Q: What is the target, and where does the binder sit on it?

A: It is a bacterial LysR family transcriptional regulator, possibly just one domain. The site is mostly helical, with some adjoining loop. All structures here are computed, as is every verdict on whether binding rises, falls or stays put.

Q: The binder is a 119-residue nanobody, numbered sequentially rather than by an antibody scheme.

Target: MDLKKLRYFIAVAEELHFNRAASKLNMTQPPLTQQIQSLEEELGVKLLERTKRQVRLTAAGAVFLDESRRMVSQLEQAVMRTKRASQGKIGHLSIAFVDSAVGGMLVNVIKGFRERFPEVELSLSSQFKRIITSVS

Starting binder: QVQLVESGGGLVQAGGSLRLSCAASGITDHILFMGWYRQAPGKERELVAGIFILTDNTYYADSVKGRFTISRDNAKNTVYLQMNSLKPEDTAVYYCAADLFIGTRYEYWGQGTQVTVSS

Predicted complex (target, then binder):
Amino acid sequence: MDLKKLRYFIAVAEELHFNRAASKLNMTQPPLTQQIQSLEEELGVKLLERTKRQVRLTAAGAVFLDESRRMVSQLEQAVMRTKRASQGKIGHLSIAFVDSAVGGMLVNVIKGFRERFPEVELSLSSQFKRIITSVS
Amino acid sequence: QVQLVESGGGLVQAGGSLRLSCAASGITDHILFMGWYRQAPGKERELVAGIFILTDNTYYADSVKGRFTISRDNAKNTVYLQMNSLKPEDTAVYYCAADLFIGTRYEYWGQGTQVTVSS
């Protein structure tokens, strides 16, 4: 899971229409749909329901949207704190800082989701488990 | 892989206005943040204004709040800095920068555009 997939999910969740979300993202619909499906596979849960006429958030999708927006806000605040700490120097964000922040936010999203949906079994990919381990 | 081209700089009288443009080209779909920095002679480069691409959330340095406005055009991958009520202390080379995140953070810079404010 990466920030690109979160950006794509947030766009679809806000538009509730894949074609409009794809247009807003300057891309075609097929790759957008594939990225959302990949995200759902990584999480082991459906975030969206699509019928012939409409797209809706699932209960899990609504929770994940809320957590994703919080994560993006926290990331943006961390970026700004780093740039302000440079005080006239060119802002530098290390690779390790960005990767660690994303990993920590993903853990918090999973914890928040499990607290709200304790009966849902989550399937974690090997790459996702490695991200969690590297945050510590 | 990203190129940034600034334009709109020049000479202006104190109290005047300028509008800077920064056009991004290349592989731009992972830009997280675009910002304007400035560097006056003998000074360190400072962040003046910035915008987050996911949220349109903005930042302004205290020295320019209320006078400068950052905006963007999604269709053109272009960021603008409207500078009003310019002062001689705003004289600097203004640089556009972009932060990208594609599993790794990259920072790209334009070549800069001179802004000179005469009293």
């Amino acid at each position: 899971m990466d920030l690109k997939k979160l950006r794509y999910f947030i766009a679809v969740a806000e538009e509730l229409h894949f074609n409009r979300a794809a247009s807003k993202l300057n891309m075609t619909q097929p790759p957008l749909t594939q990225q959302i499906q990949s995200l759902e596979e990584e999480l082991g849960v459906k975030l969206l329901e699509r019928t012939k006429r409409q797209v809706r958030l699932t209960a899990a999708g609504a929770v994940f949207l809320d957590e994703s927006r919080r994560m993006v806000s926290q990331l943006e605040q961390a970026v700004m704190r780093t740039k302000r700490a440079s005080q006239g120097k060119i802002g530098h964000l290390s690779i390790a800082f960005v990767d660690s922040a994303v990993g920590g936010m993903l853990v918090n999203v999973i914890k928040g989701f499990r607290e709200r949906f304790p009966e849902v079994e989550l399937s974690l990919s090997s790459q996702f488990k490695r991200i969690i381990t590297s945050v510590s | 892989q990203v190129q940034l081209v600034e334009s709109g700089g020049g000479l202006v009288q104190a109290g005047g206005s300028l509008r800077l443009s920064c056009a991004a080209s290349g592989i731009t779909d992972h830009i997280l943040f675009m910002g304007w920095y400035r560097q006056a002679p003998g000074k360190e480069r400072e962040l003046v204004a910035g915008i987050f691409i996911l949220t349109d959330n903005t930042y302004y340095a205290d020295s320019v709040k209320g006078r400068f406005t950052i905006s963007r055009d999604n269709a053109k991958n272009t960021v603008y800095l409207q500078m009003n009520s310019l002062k001689p202390e705003d004289t600097a080379v203004y640089y556009c920068a972009a932060d990208l995140f594609i599993g790794t953070r990259y920072e790209y810079w334009g070549q800069g555009t001179q802004v000179t404010v005469s009293s």

Each mutant is compared with the parent, the best design so far. Judge L54→I + Y59→E: does binding drop?

A: No, it is predicted to hold steady, and the parent stays. In CDR2, isoleucine rests against the target's R7 and V72 just as leucine does. E59 keeps tyrosine's contact with target M80 and adds a salt bridge to target R84, with no evident net gain.

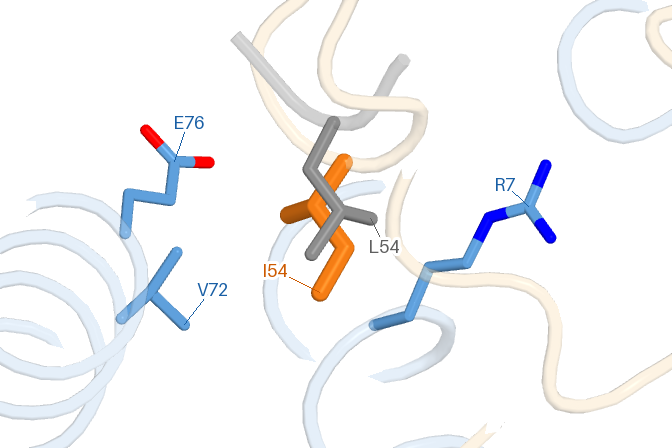
L54→I beside target R7, V72 and E76, with the old side chain gray, the new one orange and target residues blue. Each close-up shows one of several predicted models, with close polar atoms joined by dashes; the text goes by what most predictions agree on, which may be fewer bonds.

Q: Is F52→L + N57→M worth synthesizing for tighter binding?

A: No, it is predicted to bind far worse, with no reliable pose. In the parent's CDR2, F52 lies against the target's E76, V79 and M80, while N57 hydrogen-bonds to that E76. Leucine offers less surface and methionine cannot replace the bond, so either could be responsible.

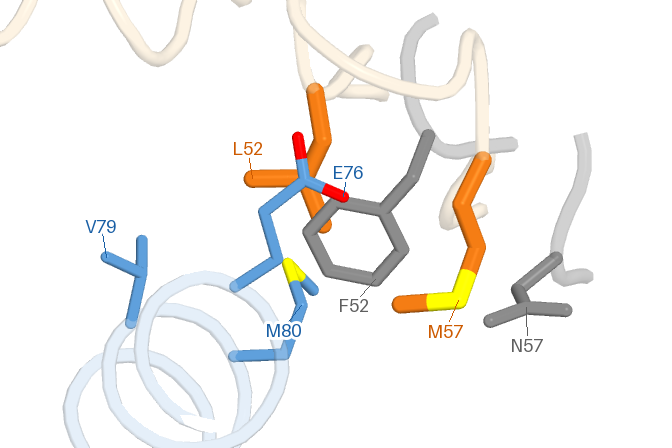
F52→L + N57→M with target E76, V79 and M80.

Q: How would you describe the impact of N57→R + Y59→E + I102→G?

A: Positive, by prediction, and this becomes the parent. R57 gives up the hydrogen bond and only grazes the target's S73, E76, Q77 and M80, while E59 still meets M80. CDR3 position 102 makes no lasting contact either way. Nearby, binder F101 gains target D99, binder Y106 gains target I95, and binder R105 no longer sits near the like-charged target K83. Glycine may let the loop settle differently, but no mutation is isolated.

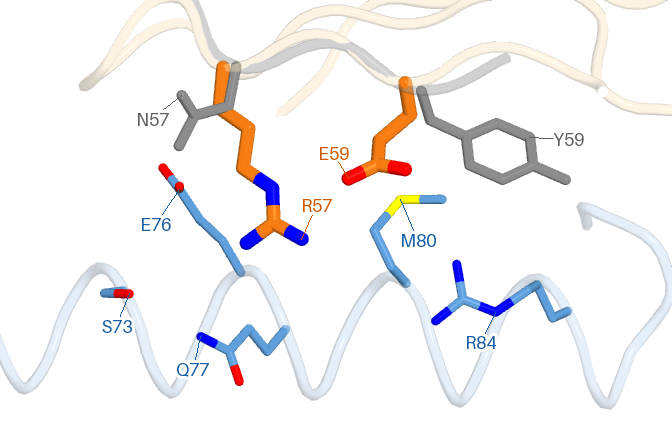
N57→R + Y59→E with target S73, E76, Q77, M80 and R84.

Q: Could F52→Y + D99→A + Y106→G give a tighter hold?

A: No, the predicted hold is far looser, and the placement becomes uncertain. Alanine removes the binder's salt bridge from D99 to target K83, and glycine removes the ring lying on target H92 and I95. Tyrosine also brings a hydroxyl to the partly greasy patch under binder F52.

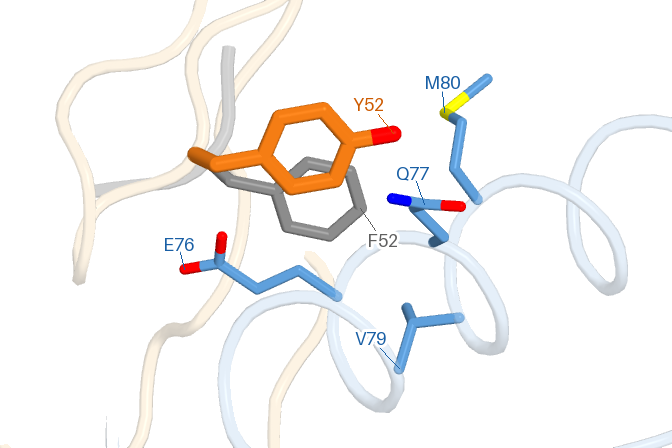
F52→Y with target E76, Q77, V79 and M80.

Q: Can L32→F + L54→I be regarded as beneficial?

A: Yes, it is predicted to be, and both mutations carry forward. In CDR1, L32 hardly reaches the target's L3 and V79, whereas the larger F32 sits against both. I54 keeps leucine's contacts with target L3, R7 and V72, so better hydrophobic filling at 32 is the likelier explanation. Binder E59 also pairs with target R84, and binder E107 meets target I90.

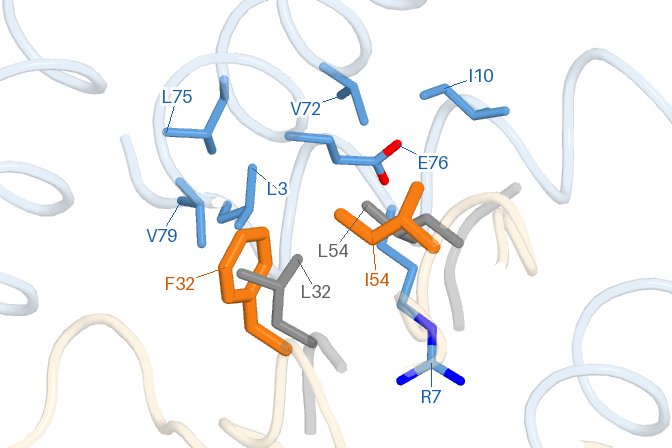
L32→F + L54→I with target L3, R7, V72 and V79.

Q: Judge D99→Y + F101→Y: does binding drop?

A: Yes, in the prediction it drops. Y99 trades the salt bridge to target K83 for contact with target I90 and a hydrogen bond to its backbone. Y101 bonds to the backbone of target K4 and keeps target L3, but loses the target's V98, D99 and V102. Binder F33 and Y37 also let go of K83. The new bonds apparently do not repay these losses.

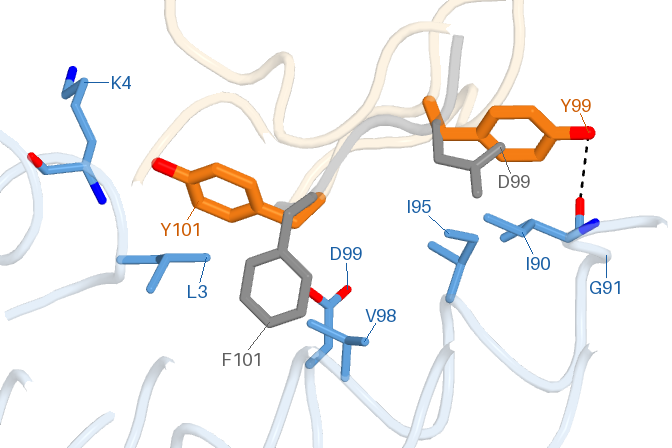
D99→Y + F101→Y with target L3, K4, I90, I95, V98 and D99.

Q: Is F32→Y + F52→D worth making?

A: No, far weaker binding is expected, and no dependable pose emerges. The parent's two rings flank the target's V79. Tyrosine adds a polar group there, and aspartate replaces a ring with a negative charge beside target E76, which plausibly repels it.

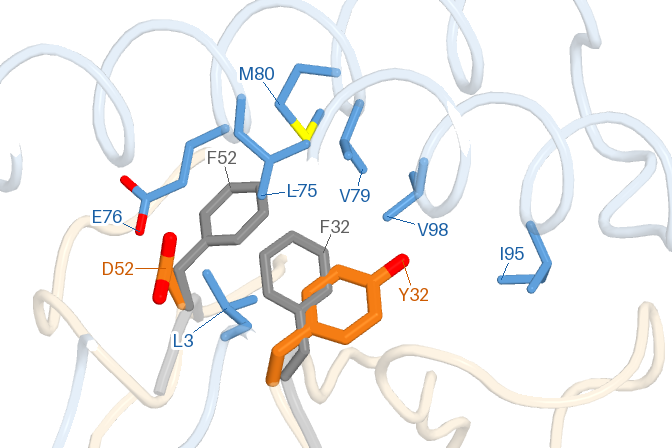
F32→Y + F52→D laid onto the parent's pose, with target L3, E76, V79 and M80.

Q: What is the impact of F52→H + I54→Q?

A: Strongly negative, most likely, with no convincing modelled complex. Binder F52 covers target V79 and M80, and binder I54 touches target L3 and V72. Both replacements are more polar and probably suit those hydrophobic side chains poorly.

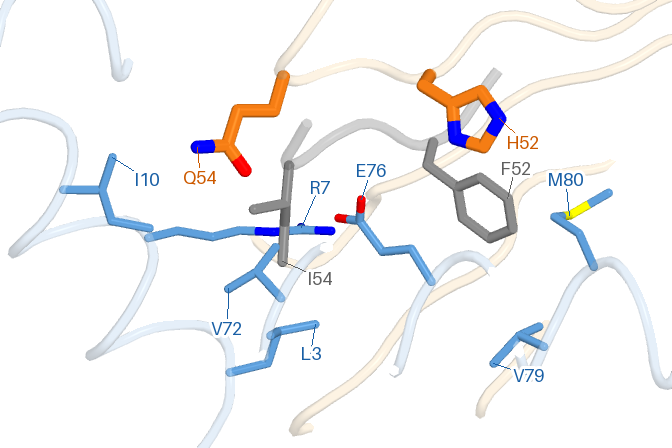
F52→H + I54→Q with target L3, R7, V72, V79 and M80.

Q: Could E59→Y + Y106→S tighten the hold?

A: No, the computed hold is looser. Y59 touches target M80 and R84 but cannot form the salt bridge, and little S106 keeps target I95 while losing H92. New hydrogen bonds, from binder D29 to target R7 and Y8 and from binder R57 to target S73, seem not to compensate.

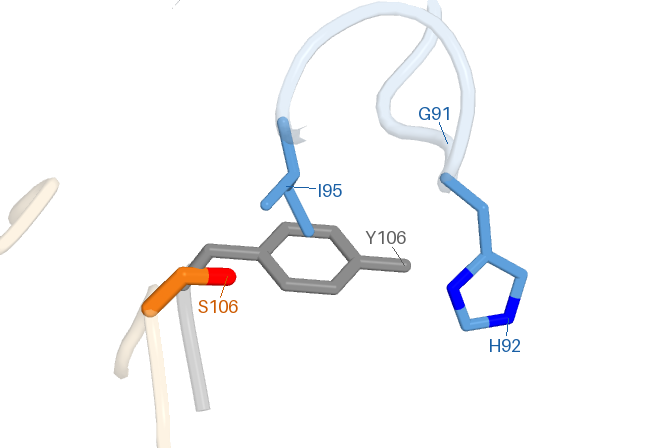
Y106→S with target G91, H92 and I95.

Q: Can T55→W + D99→L be regarded as beneficial?

A: No, it is predicted to be highly detrimental, leaving the pose unresolved. In CDR2, T55 hydrogen-bonds to target E76, where tryptophan may be too bulky. Leucine meanwhile removes the binder's salt bridge from D99 to target K83.

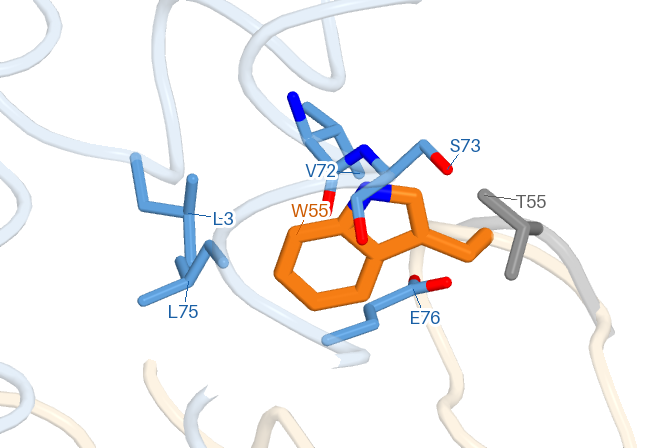
T55→W laid onto the parent's pose, with target V72, S73 and E76.

Q: Judge F32→V + E107→S: does binding drop?

A: Yes, it falls sharply in the prediction. V32 only brushes target L3 and no longer reaches V79. In CDR3, S107 leaves target I90 and just skims G91, and binder F101 loses target D99. Both side chains appear too short to maintain the old contacts.

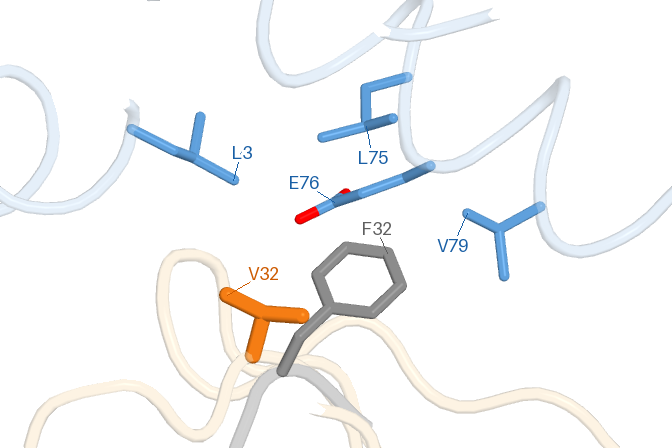
F32→V with target L3, L75, E76 and V79.

Q: Is I54→V + E59→A + Y106→T worth synthesizing?

A: No, it is expected to bind worse. Each smaller side chain gives something up on the target: V54 loses L3, A59 the salt bridge to R84, and T106 the contact with H92. Binder F101 and E107 also lose a contact each, so the cost may be cumulative.

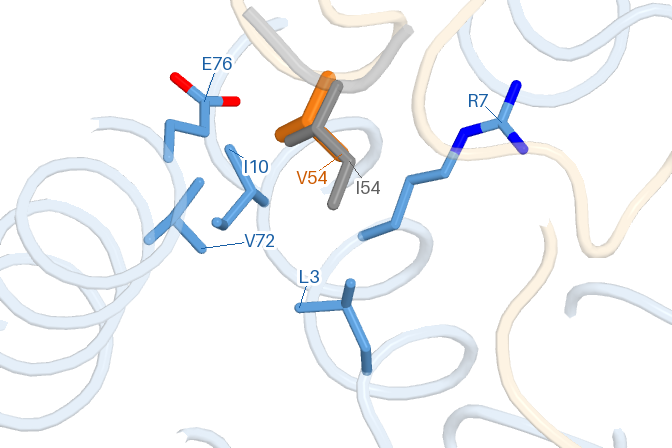
I54→V with target L3, R7 and V72.

Q: How would you describe the impact of F33→E + D99→I?

A: Positive in the prediction, making this the parent. In CDR1, F33 simply leans on target K83, whereas E33 forms a salt bridge with it. I99 gives up its own bridge to that lysine and lies against target I90 and I95. The mutations look complementary, one taking over the charge pairing while the other meets hydrophobic surface. Binder R57 also pairs with target E76, though a few contacts go, including binder E59's bridge to target R84.

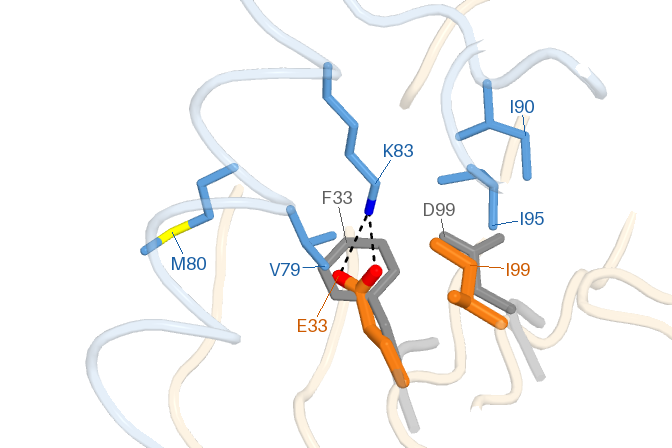
F33→E + D99→I with target K83, I90 and I95.

Q: Could I54→L + T55→E + R57→P give a tighter hold?

A: No, a much looser one is predicted, without a trustworthy pose. Leucine at 54 is tolerated in earlier parents, so suspicion falls on the others. E55 swaps a hydrogen bond to target E76 for a like charge, and P57 removes the salt bridge to it and may distort CDR2.

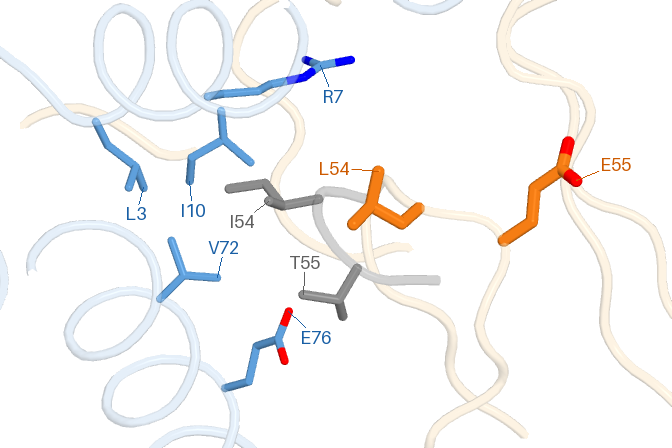
I54→L + T55→E laid onto the parent's pose, with target R7, V72 and E76.

Q: Can F52→P + I99→W be regarded as beneficial?

A: No, it is computed to be very detrimental, with no settled binding mode. Proline removes the ring over target V79 and M80 and constrains the backbone. Tryptophan may overfill the space beside target I90 and I95.

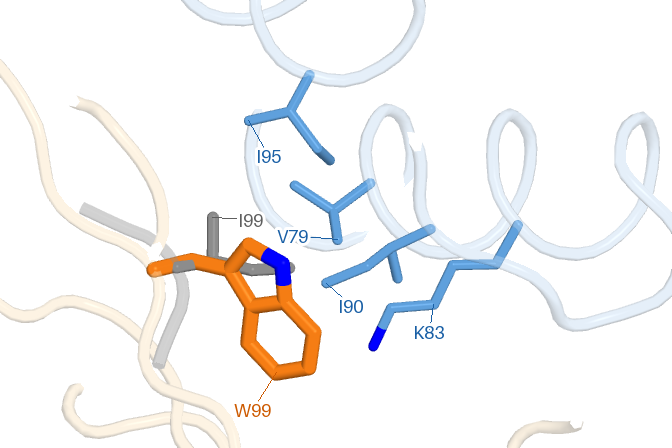
I99→W laid onto the parent's pose, with target K83, I90 and I95.

Q: Judge E33→H + I99→A + G102→R: does binding drop?

A: Yes, predicted binding drops steeply, and the pose is uncertain. Histidine lacks the negative charge for target K83, and alanine offers little to target I90 and I95. Arginine may disturb the loop where binder G102's backbone now hydrogen-bonds to target D99.

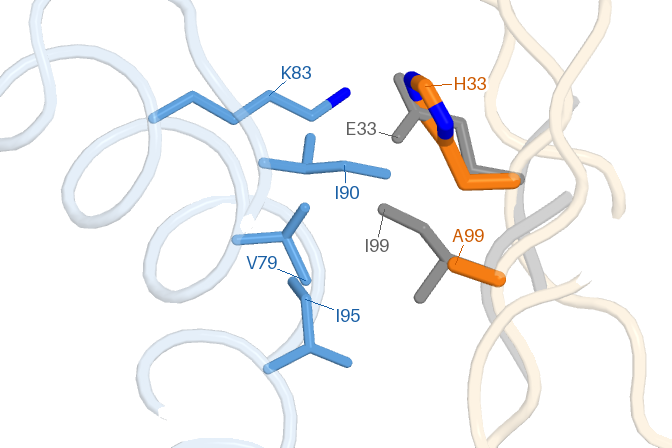
E33→H + I99→A laid onto the parent's pose, with target K83, I90 and I95.

Q: Is F32→L + F52→D + E107→H worth making?

A: No, it is expected to bind far worse and has no reliable placement. Leucine shrinks a side chain that now touches the target's L3, L75, E76 and V79. Aspartate again brings negative charge toward that E76, and histidine alters the contact with target I90. Their shares cannot be separated.

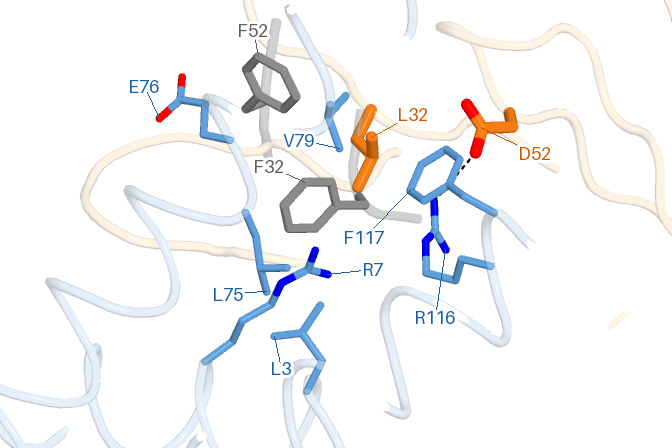
F32→L + F52→D with target L3, L75, E76 and V79.

Q: What is the impact of F52→N + I53→Y + F101→L?

A: Heavily negative, by prediction, with no credible pose. Binder I53 hardly touches target R7, so its contacts explain little. The other mutations remove two well-embedded rings: F52, on the target's E76, V79 and M80, and F101, among the target's L3, L75, V79, V98, D99 and V102.

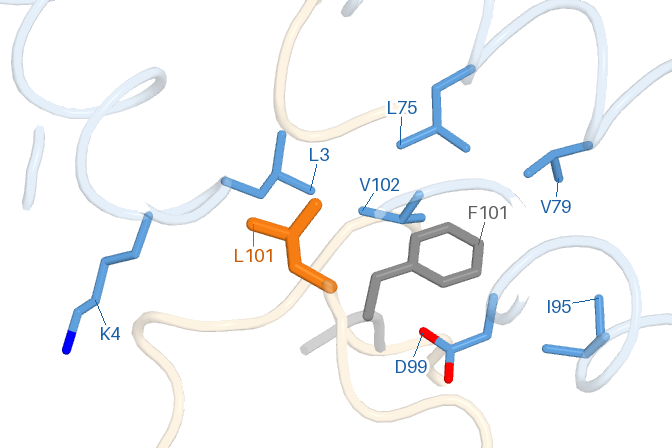
F101→L laid onto the parent's pose, with target L3, L75, V79, D99 and V102.

Q: Which design comes out best overall?

A: The one carrying L32→F + F33→E + L54→I + N57→R + Y59→E + D99→I + I102→G. It is predicted to bind far better than the start, though its modelled interface is only moderately certain.

Final binder: QVQLVESGGGLVQAGGSLRLSCAASGITDHIFEMGWYRQAPGKERELVAGIFIITDRTEYADSVKGRFTISRDNAKNTVYLQMNSLKPEDTAVYYCAAILFGGTRYEYWGQGTQVTVSS

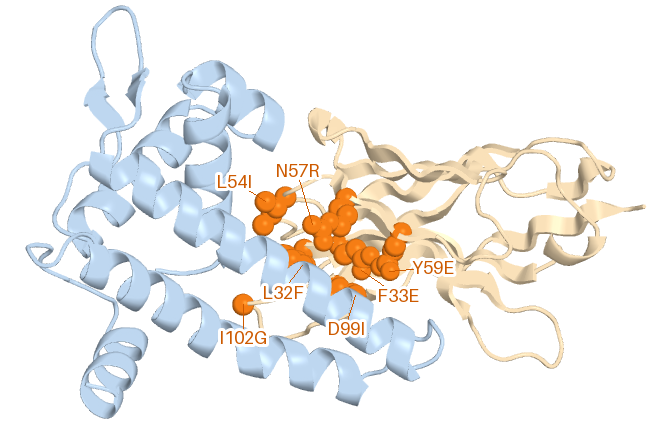
The final complex, with the target pale blue, the binder pale orange and side chains that differ from the start as orange spheres.

Q: What does this target want from a binder?

A: The predictions favor phenylalanines at binder 32, 52 and 101, covering the hydrophobic surface around the target's L3, L75, V79, M80 and V98. Every mutant replacing F52 loses its pose, though always alongside other mutations. Isoleucine or leucine suits binder 54, against target V72. Binder I99 and Y106, with E107 and framework W109, cover the target's I90, H92 and I95.

Around these, the predictions favor complementary polar groups. Binder T55 and R57 engage target E76, while binder E33, Y37 and, in the final model, E59 engage target K83. Glycine at binder 102 accompanies a backbone hydrogen bond to target D99.

They disfavor shrinking the three phenylalanines or making them polar, placing acids beside target E76, trimming binder Y106, and putting large aromatics at binder 55 or 99. Replacing the acid at binder 99 fares well only where binder 33 supplies another for target K83. Since every mutant combines mutations, these preferences remain inferences.